Biochemist: How does a small protein grip a site that mixes exposed backbone, greasy side chains and scattered charges? Every polar group it buries gives up water and needs a new partner. Our target is an isochorismatase family protein from an unclassified Pseudonocardia.

Target sequence: MVFGDDRRPLLEGLADNPLYVGSEAWPAVEAQRVLLGVARELGVPVVHTTGDPNMPGFDWTRRHAGQRAAPAQWRRDPDDFRFVDALAPREGEFVVAKAAPSAFFGTSVPALLQMLGVDSVIVCGESTSGCVRATAVDAASHRLRVTVPADCVYDRHEAAHAIALFDLAAKYADVVPSADVVAALRKLP

Starting minibinder sequence: MISLVDVLRERGEDEKADFLQDFLDLLDELVLGEDEREKRKKRVENYFSGKERPSKVAIIVLYFSF

Backbone model:
């Protein structure tokens, strides 16, 4: 996870925070910044999601809970859930807290998308094999068309990232570079 | 990002690292190779333009991973 401009290499950050995703996430953050800029220019609704450790069940859904001793230094630092400046929500955009991998599970996202009248979602962020995949599967299950900009998603594990994109493209989503998403957005009526 | 290729190289397993890299490159080609990319690009453009049906799109940005 990329928080508060922390740019440490992955293994250094993991010593302090098991949710850290490393400095190599920043190219994906830049691609997202560009995509969000286009969305804002065109009036495309943006739904930002982040974890909220105060939600019921948050601790139950964490990876490795009960299977591997969490380091004693695992922390619920509020900065771990804060949006990076490059991707900060703007006035008129939506912010939804979640306690599970899918942005749909136990949240207002399904109702919000219905209120917005959308039939298609673009899913980006972290992690490719985790929250991105889970959210894309749930979106497809709600019969939304799903697009995943391949350069706007990032994972802690290179192999998990590659396999997740392959699986998403085979089953649930159109996986394309963000440049192709931008071109498609400019064709909205 | 944890690279299993780099882990294998640090352990002196260069042949395995090369194989894994080739496998990852193949997966990338199957997803984003020119032919597959062009097919998906066309589909996304047709969908957003409303060619097949009216379309309204939203972006979901995921800041937190489990």
């Amino acid at each position: 996870m990329v928080f508060g401009d922390d740019r440490r290499p992955l293994l250094e950050g993991l010593a302090d925070n098991p949710l850290y995703v490393g400095s190599e996430a920043w190219p994906a953050v830049e691609a997202q910044r560009v995509l969000l800029g286009v969305a804002r220019e065109l009036g495309v609704p943006v739904v930002h999601t982040t974890g909220d450790p105060n939600m019921p069940g948050f601790d139950w859904t964490r990876r490795h809970a009960g299977q591997r001793a969490a380091p004693a230094q695992w922390r619920r630092d509020p900065d771990d859930f804060r949006f990076v400046d490059a991707l900060a929500p703007r006035e008129g955009e939506f912010v939804v807290a979640k306690a599970a991998p899918s942005a749909f599970f136990g949240t207002s996202v399904p109702a919000l998308l219905q209120m917005l009248g959308v039939d298609s979602v673009i899913v980006c962020g972290e992690s490719t094999s985790g929250c991105v995949r889970a959210t894309a599967v749930d979106a497809a299950s709600h019969r939304l068309r799903v697009t995943v900009p391949a350069d706007c998603v990032y994972d802690r594990h290179e192999a998990a990232h590659a396999i997740a994109l392959f699986d998403l493209a085979a089953k649930y989503a159109d996986v394309v570079p963000s440049a192709d998403v931008v071109a498609a957005l400019r064709k909205l009526p | 990002m944890i690279s299993l290729v780099d882990v294998l190289r640090e352990r002196g397993e260069d042949e395995k690292a090369d194989f894994l890299q080739d496998f990852l490159d193949l997966l990338d080609e199957l997803v984003l190779g020119e032919d597959e990319r062009e097919k998906r690009k066309k589909r996304v453009e047709n969908y957003f333009s409303g060619k097949e049906r009216p379309s309204k799109v939203a972006i979901i940005v995921l800041y937190f991973s489990f």

Structural biologist: The starting binder lays helices against the target and pairs a strand, residues 57 to 62, with the target's strands. All structures and binding outcomes here are computed predictions, not measurements. Each mutant is built on the best design so far, the incumbent, and compared with it.

Biochemist: What does p.Arg53Gln/p.Phe64Tyr do in the binder's loops?

Structural biologist: Predicted affinity is about the same, so the starting design stays. Gln53 removes a positive charge near the target's Arg145. Tyr64 keeps the phenylalanine's neighbours, including target Phe58 and Phe81, and adds a hydrogen bond to target Arg62. Both look helpful, yet together they bring no clear gain.

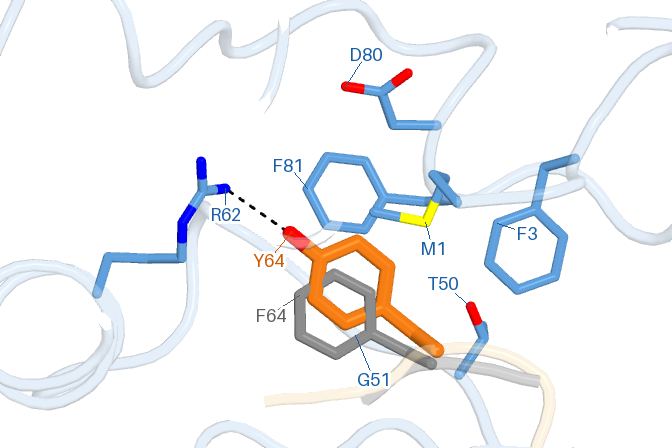
The p.Phe64Tyr site with target Arg62, Asp80 and Phe81, showing the old side chain in gray, the new in orange and target residues in blue. Each close-up shows one of several predicted models, with close polar atoms joined by dashes; a bond that most other predictions lack is treated as absent in the text.

Biochemist: And p.Val57Pro, where the strand begins?

Structural biologist: It is expected to enhance affinity, and becomes the incumbent. Valine touches target Ser120, Ile122 and Leu188, whereas proline keeps only Leu188, and the neighbouring Lys56 loses a backbone hydrogen bond. Those losses don't explain a gain. Perhaps the ring preorganizes the entry to the strand.

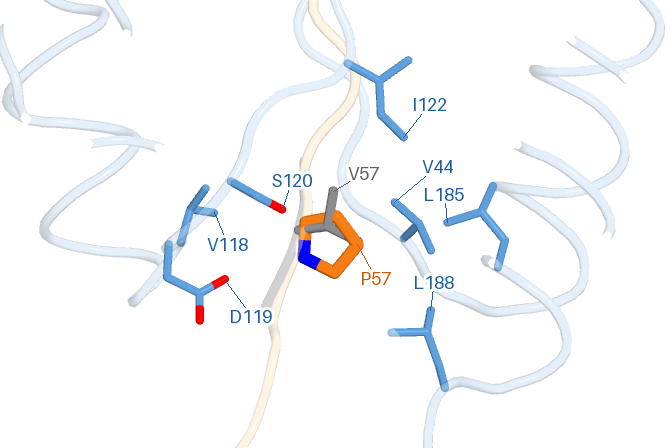
The p.Val57Pro site with target Ser120, Ile122 and Leu188.

Biochemist: What about p.Arg53Lys?

Structural biologist: Predicted binding is essentially unchanged, and the incumbent stands. Arginine sits near the like-charged Arg145 of the target, while lysine finds no lasting partner. Position 53 seems to contribute little.

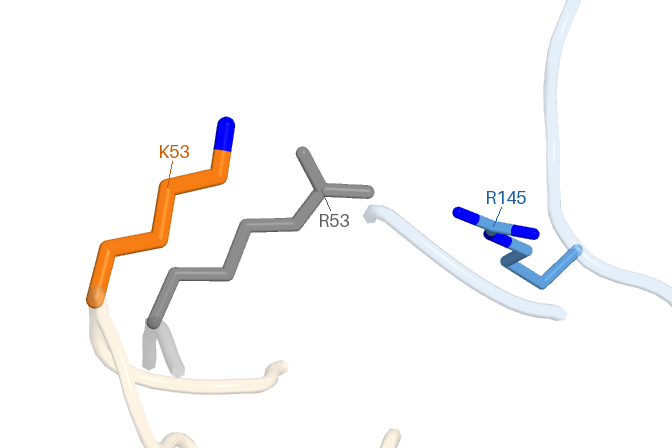
The p.Arg53Lys site with target Arg145.

Biochemist: And the same exchange in the third helix, p.Arg43Lys?

Structural biologist: It leaves predicted affinity about level, so Arg43 stays. Both side chains form a salt bridge with target Asp174, suggesting that either positive group serves.

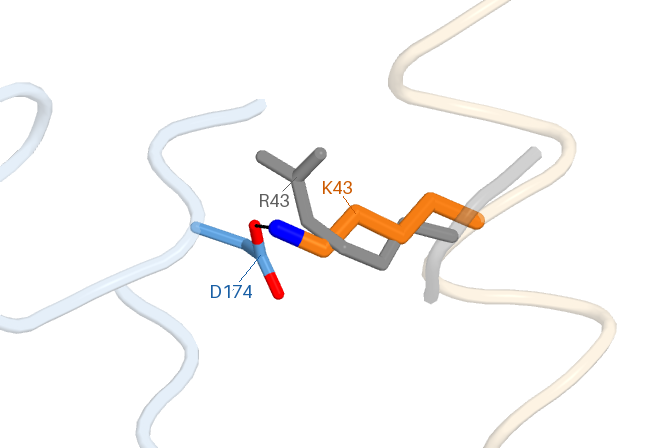
The p.Arg43Lys site with target Asp174.

Biochemist: How does p.Val31Ala/p.Lys56Phe fare?

Structural biologist: It is predicted to diminish binding and is dropped. Val31, in the second helix, nestles against target Phe166, Ala169 and Val175, which alanine only grazes. Phe56 keeps the loop's backbone bonds to target Asp119 and trades Gly117 for Pro45 and Val118. Lost hydrophobic packing at 31 is a plausible cause, though either substitution could contribute.

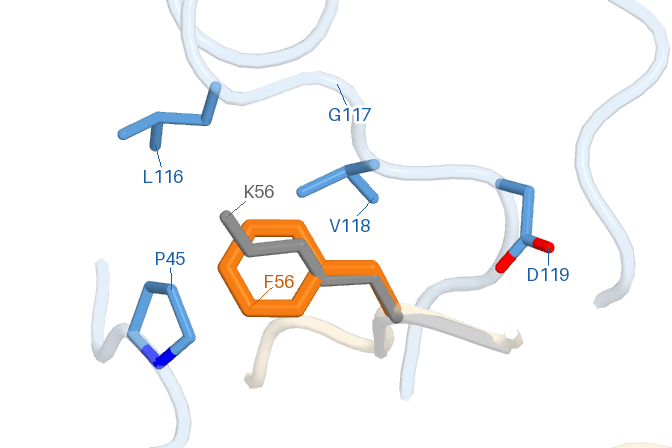
The p.Lys56Phe site with target Pro45, Gly117, Val118 and Asp119.

Biochemist: What happens with p.Ile2Phe/p.Ser55Arg, both in loops?

Structural biologist: Predicted affinity is higher, and both are carried forward. Ile2 has no persistent contact in the incumbent, but Phe2 lies against target His157 and makes backbone hydrogen bonds with Arg156 and Glu158. Position 55 exchanges a hydrogen bond to target Arg145 for a salt bridge with Asp119. Either a better anchored terminus or the charge pair could account for the gain.

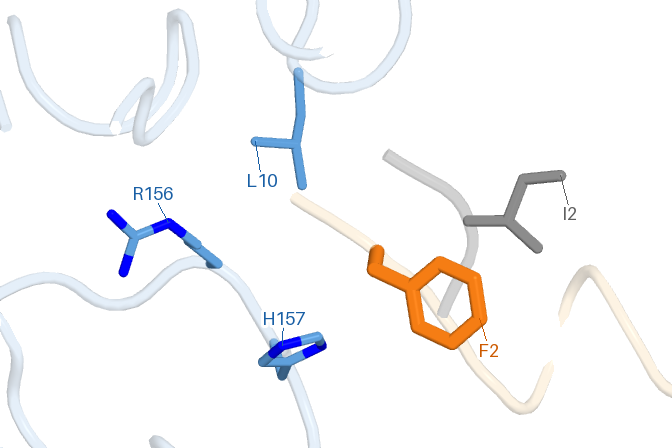
The p.Ile2Phe site with target Leu10, Arg156 and His157.

Biochemist: And p.Ile60Tyr/p.Ser65Phe?

Structural biologist: This mutant is expected to reduce affinity sharply, and is discarded. Ile60, in mid-strand, fits among target Phe104, Val121 and Thr135. Tyrosine keeps the backbone pairing but lies against Val47, Val109 and Leu113 instead. In the following loop, Phe65 loses serine's hydrogen bonds to target Glu126 and Ser127. One or both sites probably lack room for a ring.

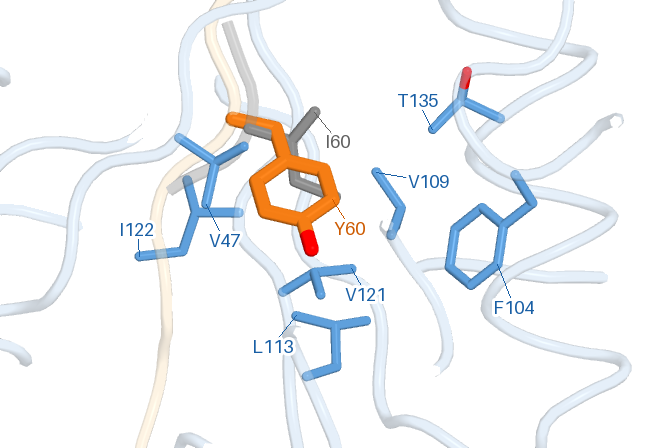
The p.Ile60Tyr site with target Val47, Phe104, Val109, Leu113, Val121 and Thr135.

Biochemist: What comes of p.Val44Met/p.Pro54Lys?

Structural biologist: Predicted affinity is lower, so neither is kept. In the third helix, Met44 leaves valine's partner, target Asp174, and reaches Val176, Asp180, Val181 and Ala184. Pro54 only brushes the target, and lysine makes no stable contact. The contacts offer no clear explanation, though replacing proline may loosen the loop.

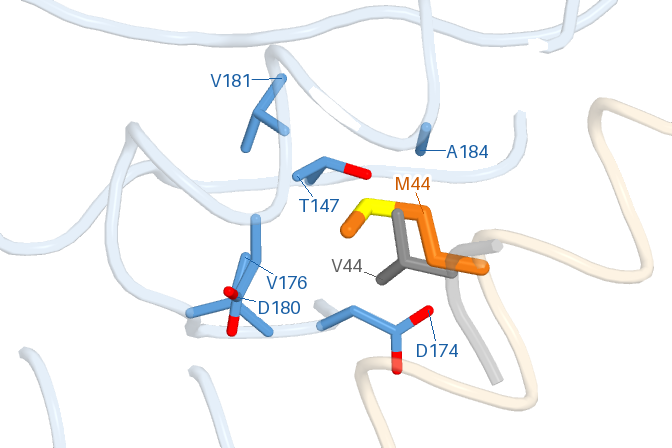
The p.Val44Met site with target Asp174, Val176, Asp180, Val181 and Ala184.

Biochemist: And p.Arg40Gln, in that same helix?

Structural biologist: The substitution is predicted to diminish binding, and Arg40 remains. Arginine rests against target Val176, while glutamine shifts to Asp174 and Val175 and hydrogen bonds to the latter's backbone. That new bond doesn't explain a loss. Arginine's length or charge may suit this acidic neighbourhood better.

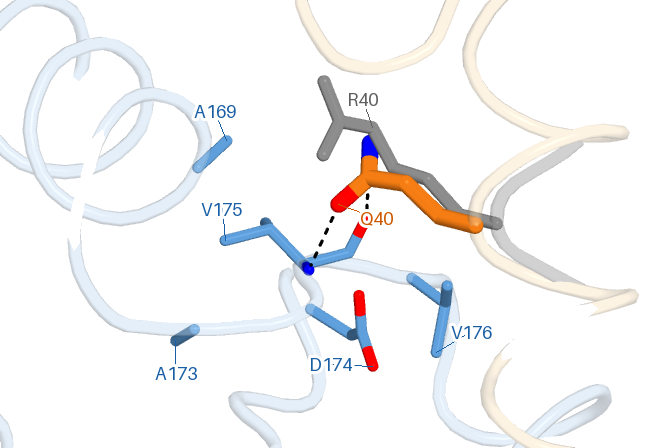
The p.Arg40Gln site with target Asp174, Val175 and Val176.

Biochemist: What does p.Ser3Asp/p.Pro57Gly give?

Structural biologist: Much lower predicted affinity, so the incumbent holds. Near the binder's amino terminus, Ser3 hydrogen bonds to target Glu158, and aspartate puts a negative charge beside that carboxylate. Glycine gives up proline's contacts with target Val44 and Leu188 and frees the backbone. Repulsion and flexibility are both likely costs, but this mutant cannot separate them.

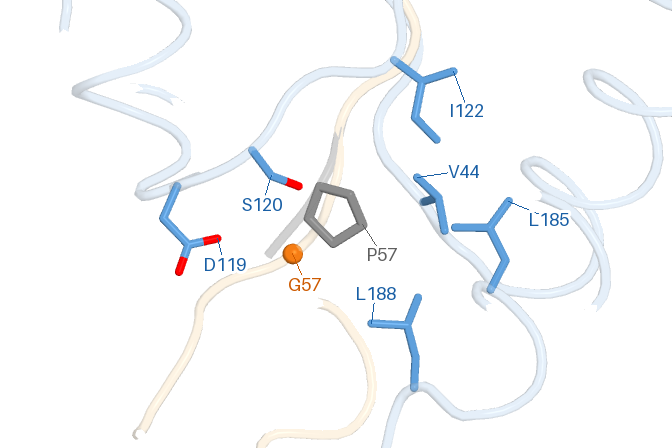
The p.Pro57Gly site with target Val44, Ser120 and Leu188.

Biochemist: How about p.Tyr47Asn/p.Phe48Ile, in the third helix?

Structural biologist: The pair is predicted to boost binding and makes the new incumbent. Asn47 gives up tyrosine's hydrogen bond to the target's Asp119 backbone, but bonds to Asp174 and, through its own backbone, Ser120. Phe48 touches target Ala184 and Leu188, whereas Ile48 settles among Ile122, Thr147, Val181, Ala184 and Leu185. Together the smaller residues may seat the helix better, even though Arg55 loses its salt bridge.

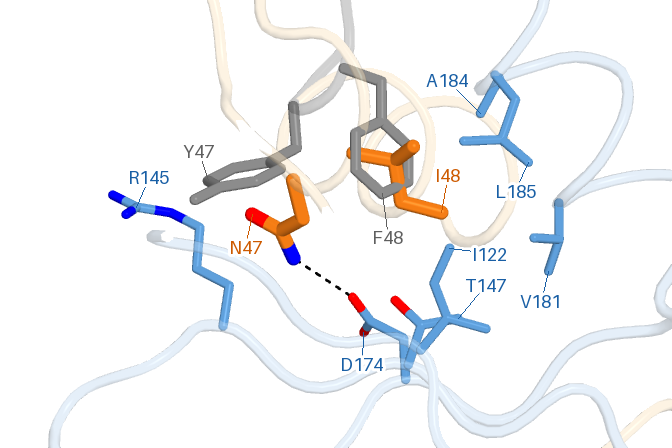
The p.Tyr47Asn/p.Phe48Ile sites with target Ile122, Arg145, Thr147, Asp174, Val181, Ala184 and Leu185.

Biochemist: And nearby, p.Glu45Asp?

Structural biologist: No real change in affinity is expected, and Glu45 is retained. The shorter acid still forms the salt bridge with target Lys187, so length seems to matter little here.

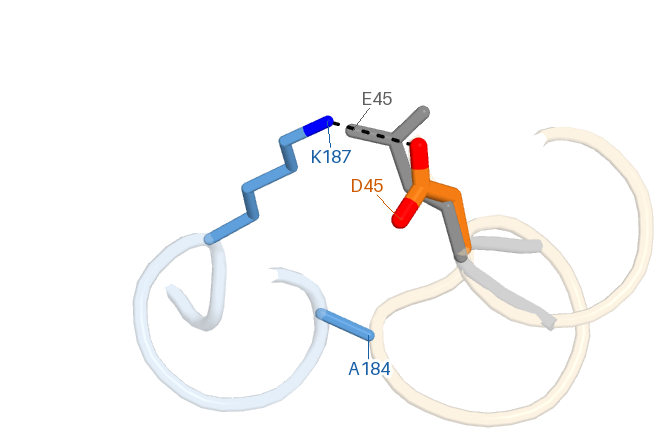
The p.Glu45Asp site with target Ala184 and Lys187.

Biochemist: What about p.Ser49Ala/p.Leu62Asn?

Structural biologist: This combination is expected to enhance affinity and takes over as incumbent. Ala49, in the third helix, touches target Lys187 and Leu188 just as serine does. At the strand's end, Leu62 lies against target Cys131, Val132 and Thr135. Asparagine keeps the backbone pairing and adds hydrogen bonds to target Thr49, Lys98, Thr135 and the Cys124 backbone. The amide may satisfy polar groups that leucine merely covers, although alanine's preference for helices could also help.

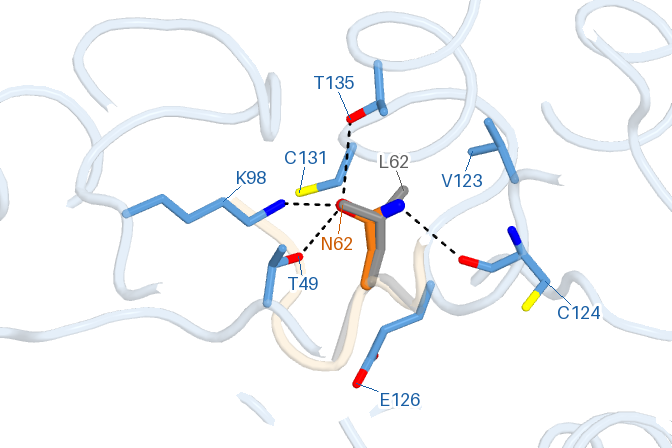
The p.Leu62Asn site with target Thr49, Lys98, Cys124, Cys131 and Thr135.

Biochemist: And p.Val44Gln/p.Phe66Val?

Structural biologist: Predicted affinity is far lower, and both are rejected. Gln44 loses contact with target Thr147 but hydrogen bonds to the Asp180 backbone. The terminal Phe66 fills a pocket lined by target Phe58, Lys98, Ala99, Ala100, Pro101 and Cys131, which valine abandons for Trp60 and Thr61. Emptying that pocket looks costly, but both mutants that lengthen residue 44 fare worse, so it may share the blame.

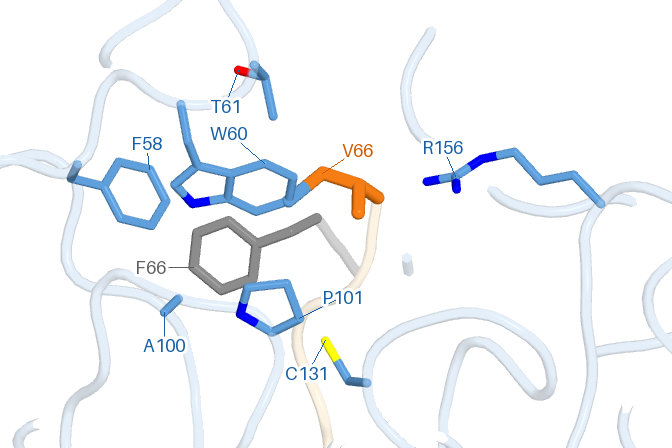
The p.Phe66Val site with target Phe58, Trp60, Thr61, Ala100, Pro101 and Cys131.

Biochemist: What is the effect of p.Arg43Met/p.Ala58Gln?

Structural biologist: It is predicted to diminish binding greatly, so the incumbent stays. Met43 still touches target Asp174 but cannot form the salt bridge that lysine preserves. In the strand, Ala58 sits against target Pro45 and Val118, and glutamine pushes on to Val47 and Leu113. A lost charge pair, an amide crowded among nonpolar groups, or both could be responsible.

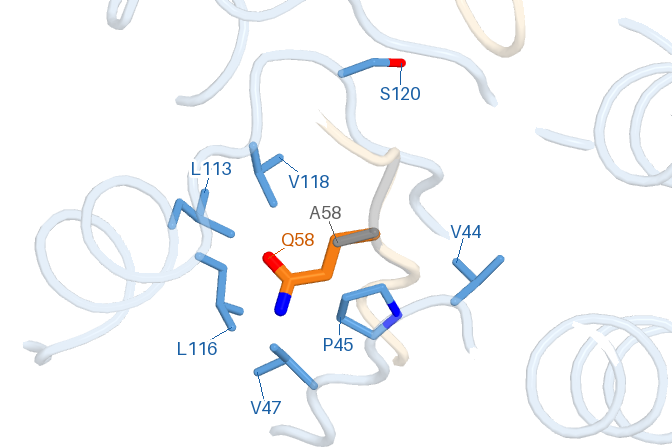
The p.Ala58Gln site with target Pro45, Val47, Leu113 and Val118.

Biochemist: Which design comes out best overall?

Structural biologist: The one carrying p.Ile2Phe/p.Tyr47Asn/p.Phe48Ile/p.Ser49Ala/p.Ser55Arg/p.Val57Pro/p.Leu62Asn. Its predicted affinity is far higher than the starting design's, and its interface is modelled with confidence.

Final sequence: MFSLVDVLRERGEDEKADFLQDFLDLLDELVLGEDEREKRKKRVENNIAGKERPRKPAIIVNYFSF

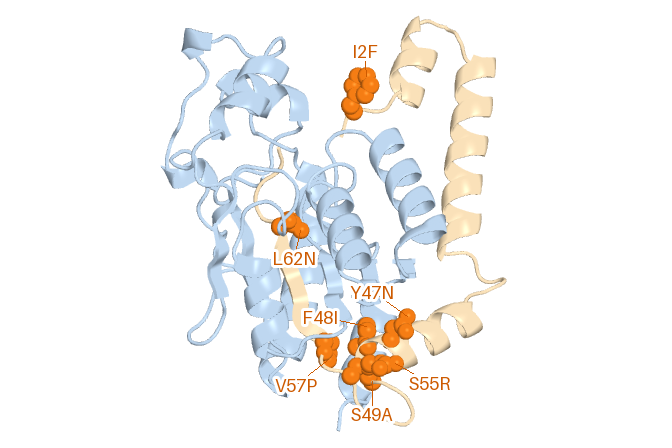
The whole final complex, with the target pale blue, the binder pale orange and side chains that differ from the start as orange spheres.

Biochemist: So what does this target want from a binder?

Structural biologist: The predictions favor a backbone-paired strand with closely fitted side chains: proline at 57, a small residue at 58, branched hydrophobic residues at 59 to 61 and asparagine at 62. Beyond it, they favor aromatic rings at 63, 64 and 66, with serine at 65. At the amino terminus, Phe2 and Ser3 hold the target's Arg156 to Glu158 loop.

In the helices, the favored pattern is hydrophobic Leu27, Leu30 and Val31 against target Phe166, compact Val44, Asn47 and Ile48, and arginine at 40. A positive charge at 43 meets target Asp174, and a negative one at 45 meets target Lys187.

The predictions argue against bulk at 44, 58, 60 or 65, shrinking 31 or 66, glycine at 57, an uncharged 43 and an acid beside target Glu158. Those warnings come from paired substitutions, so each is less certain on its own.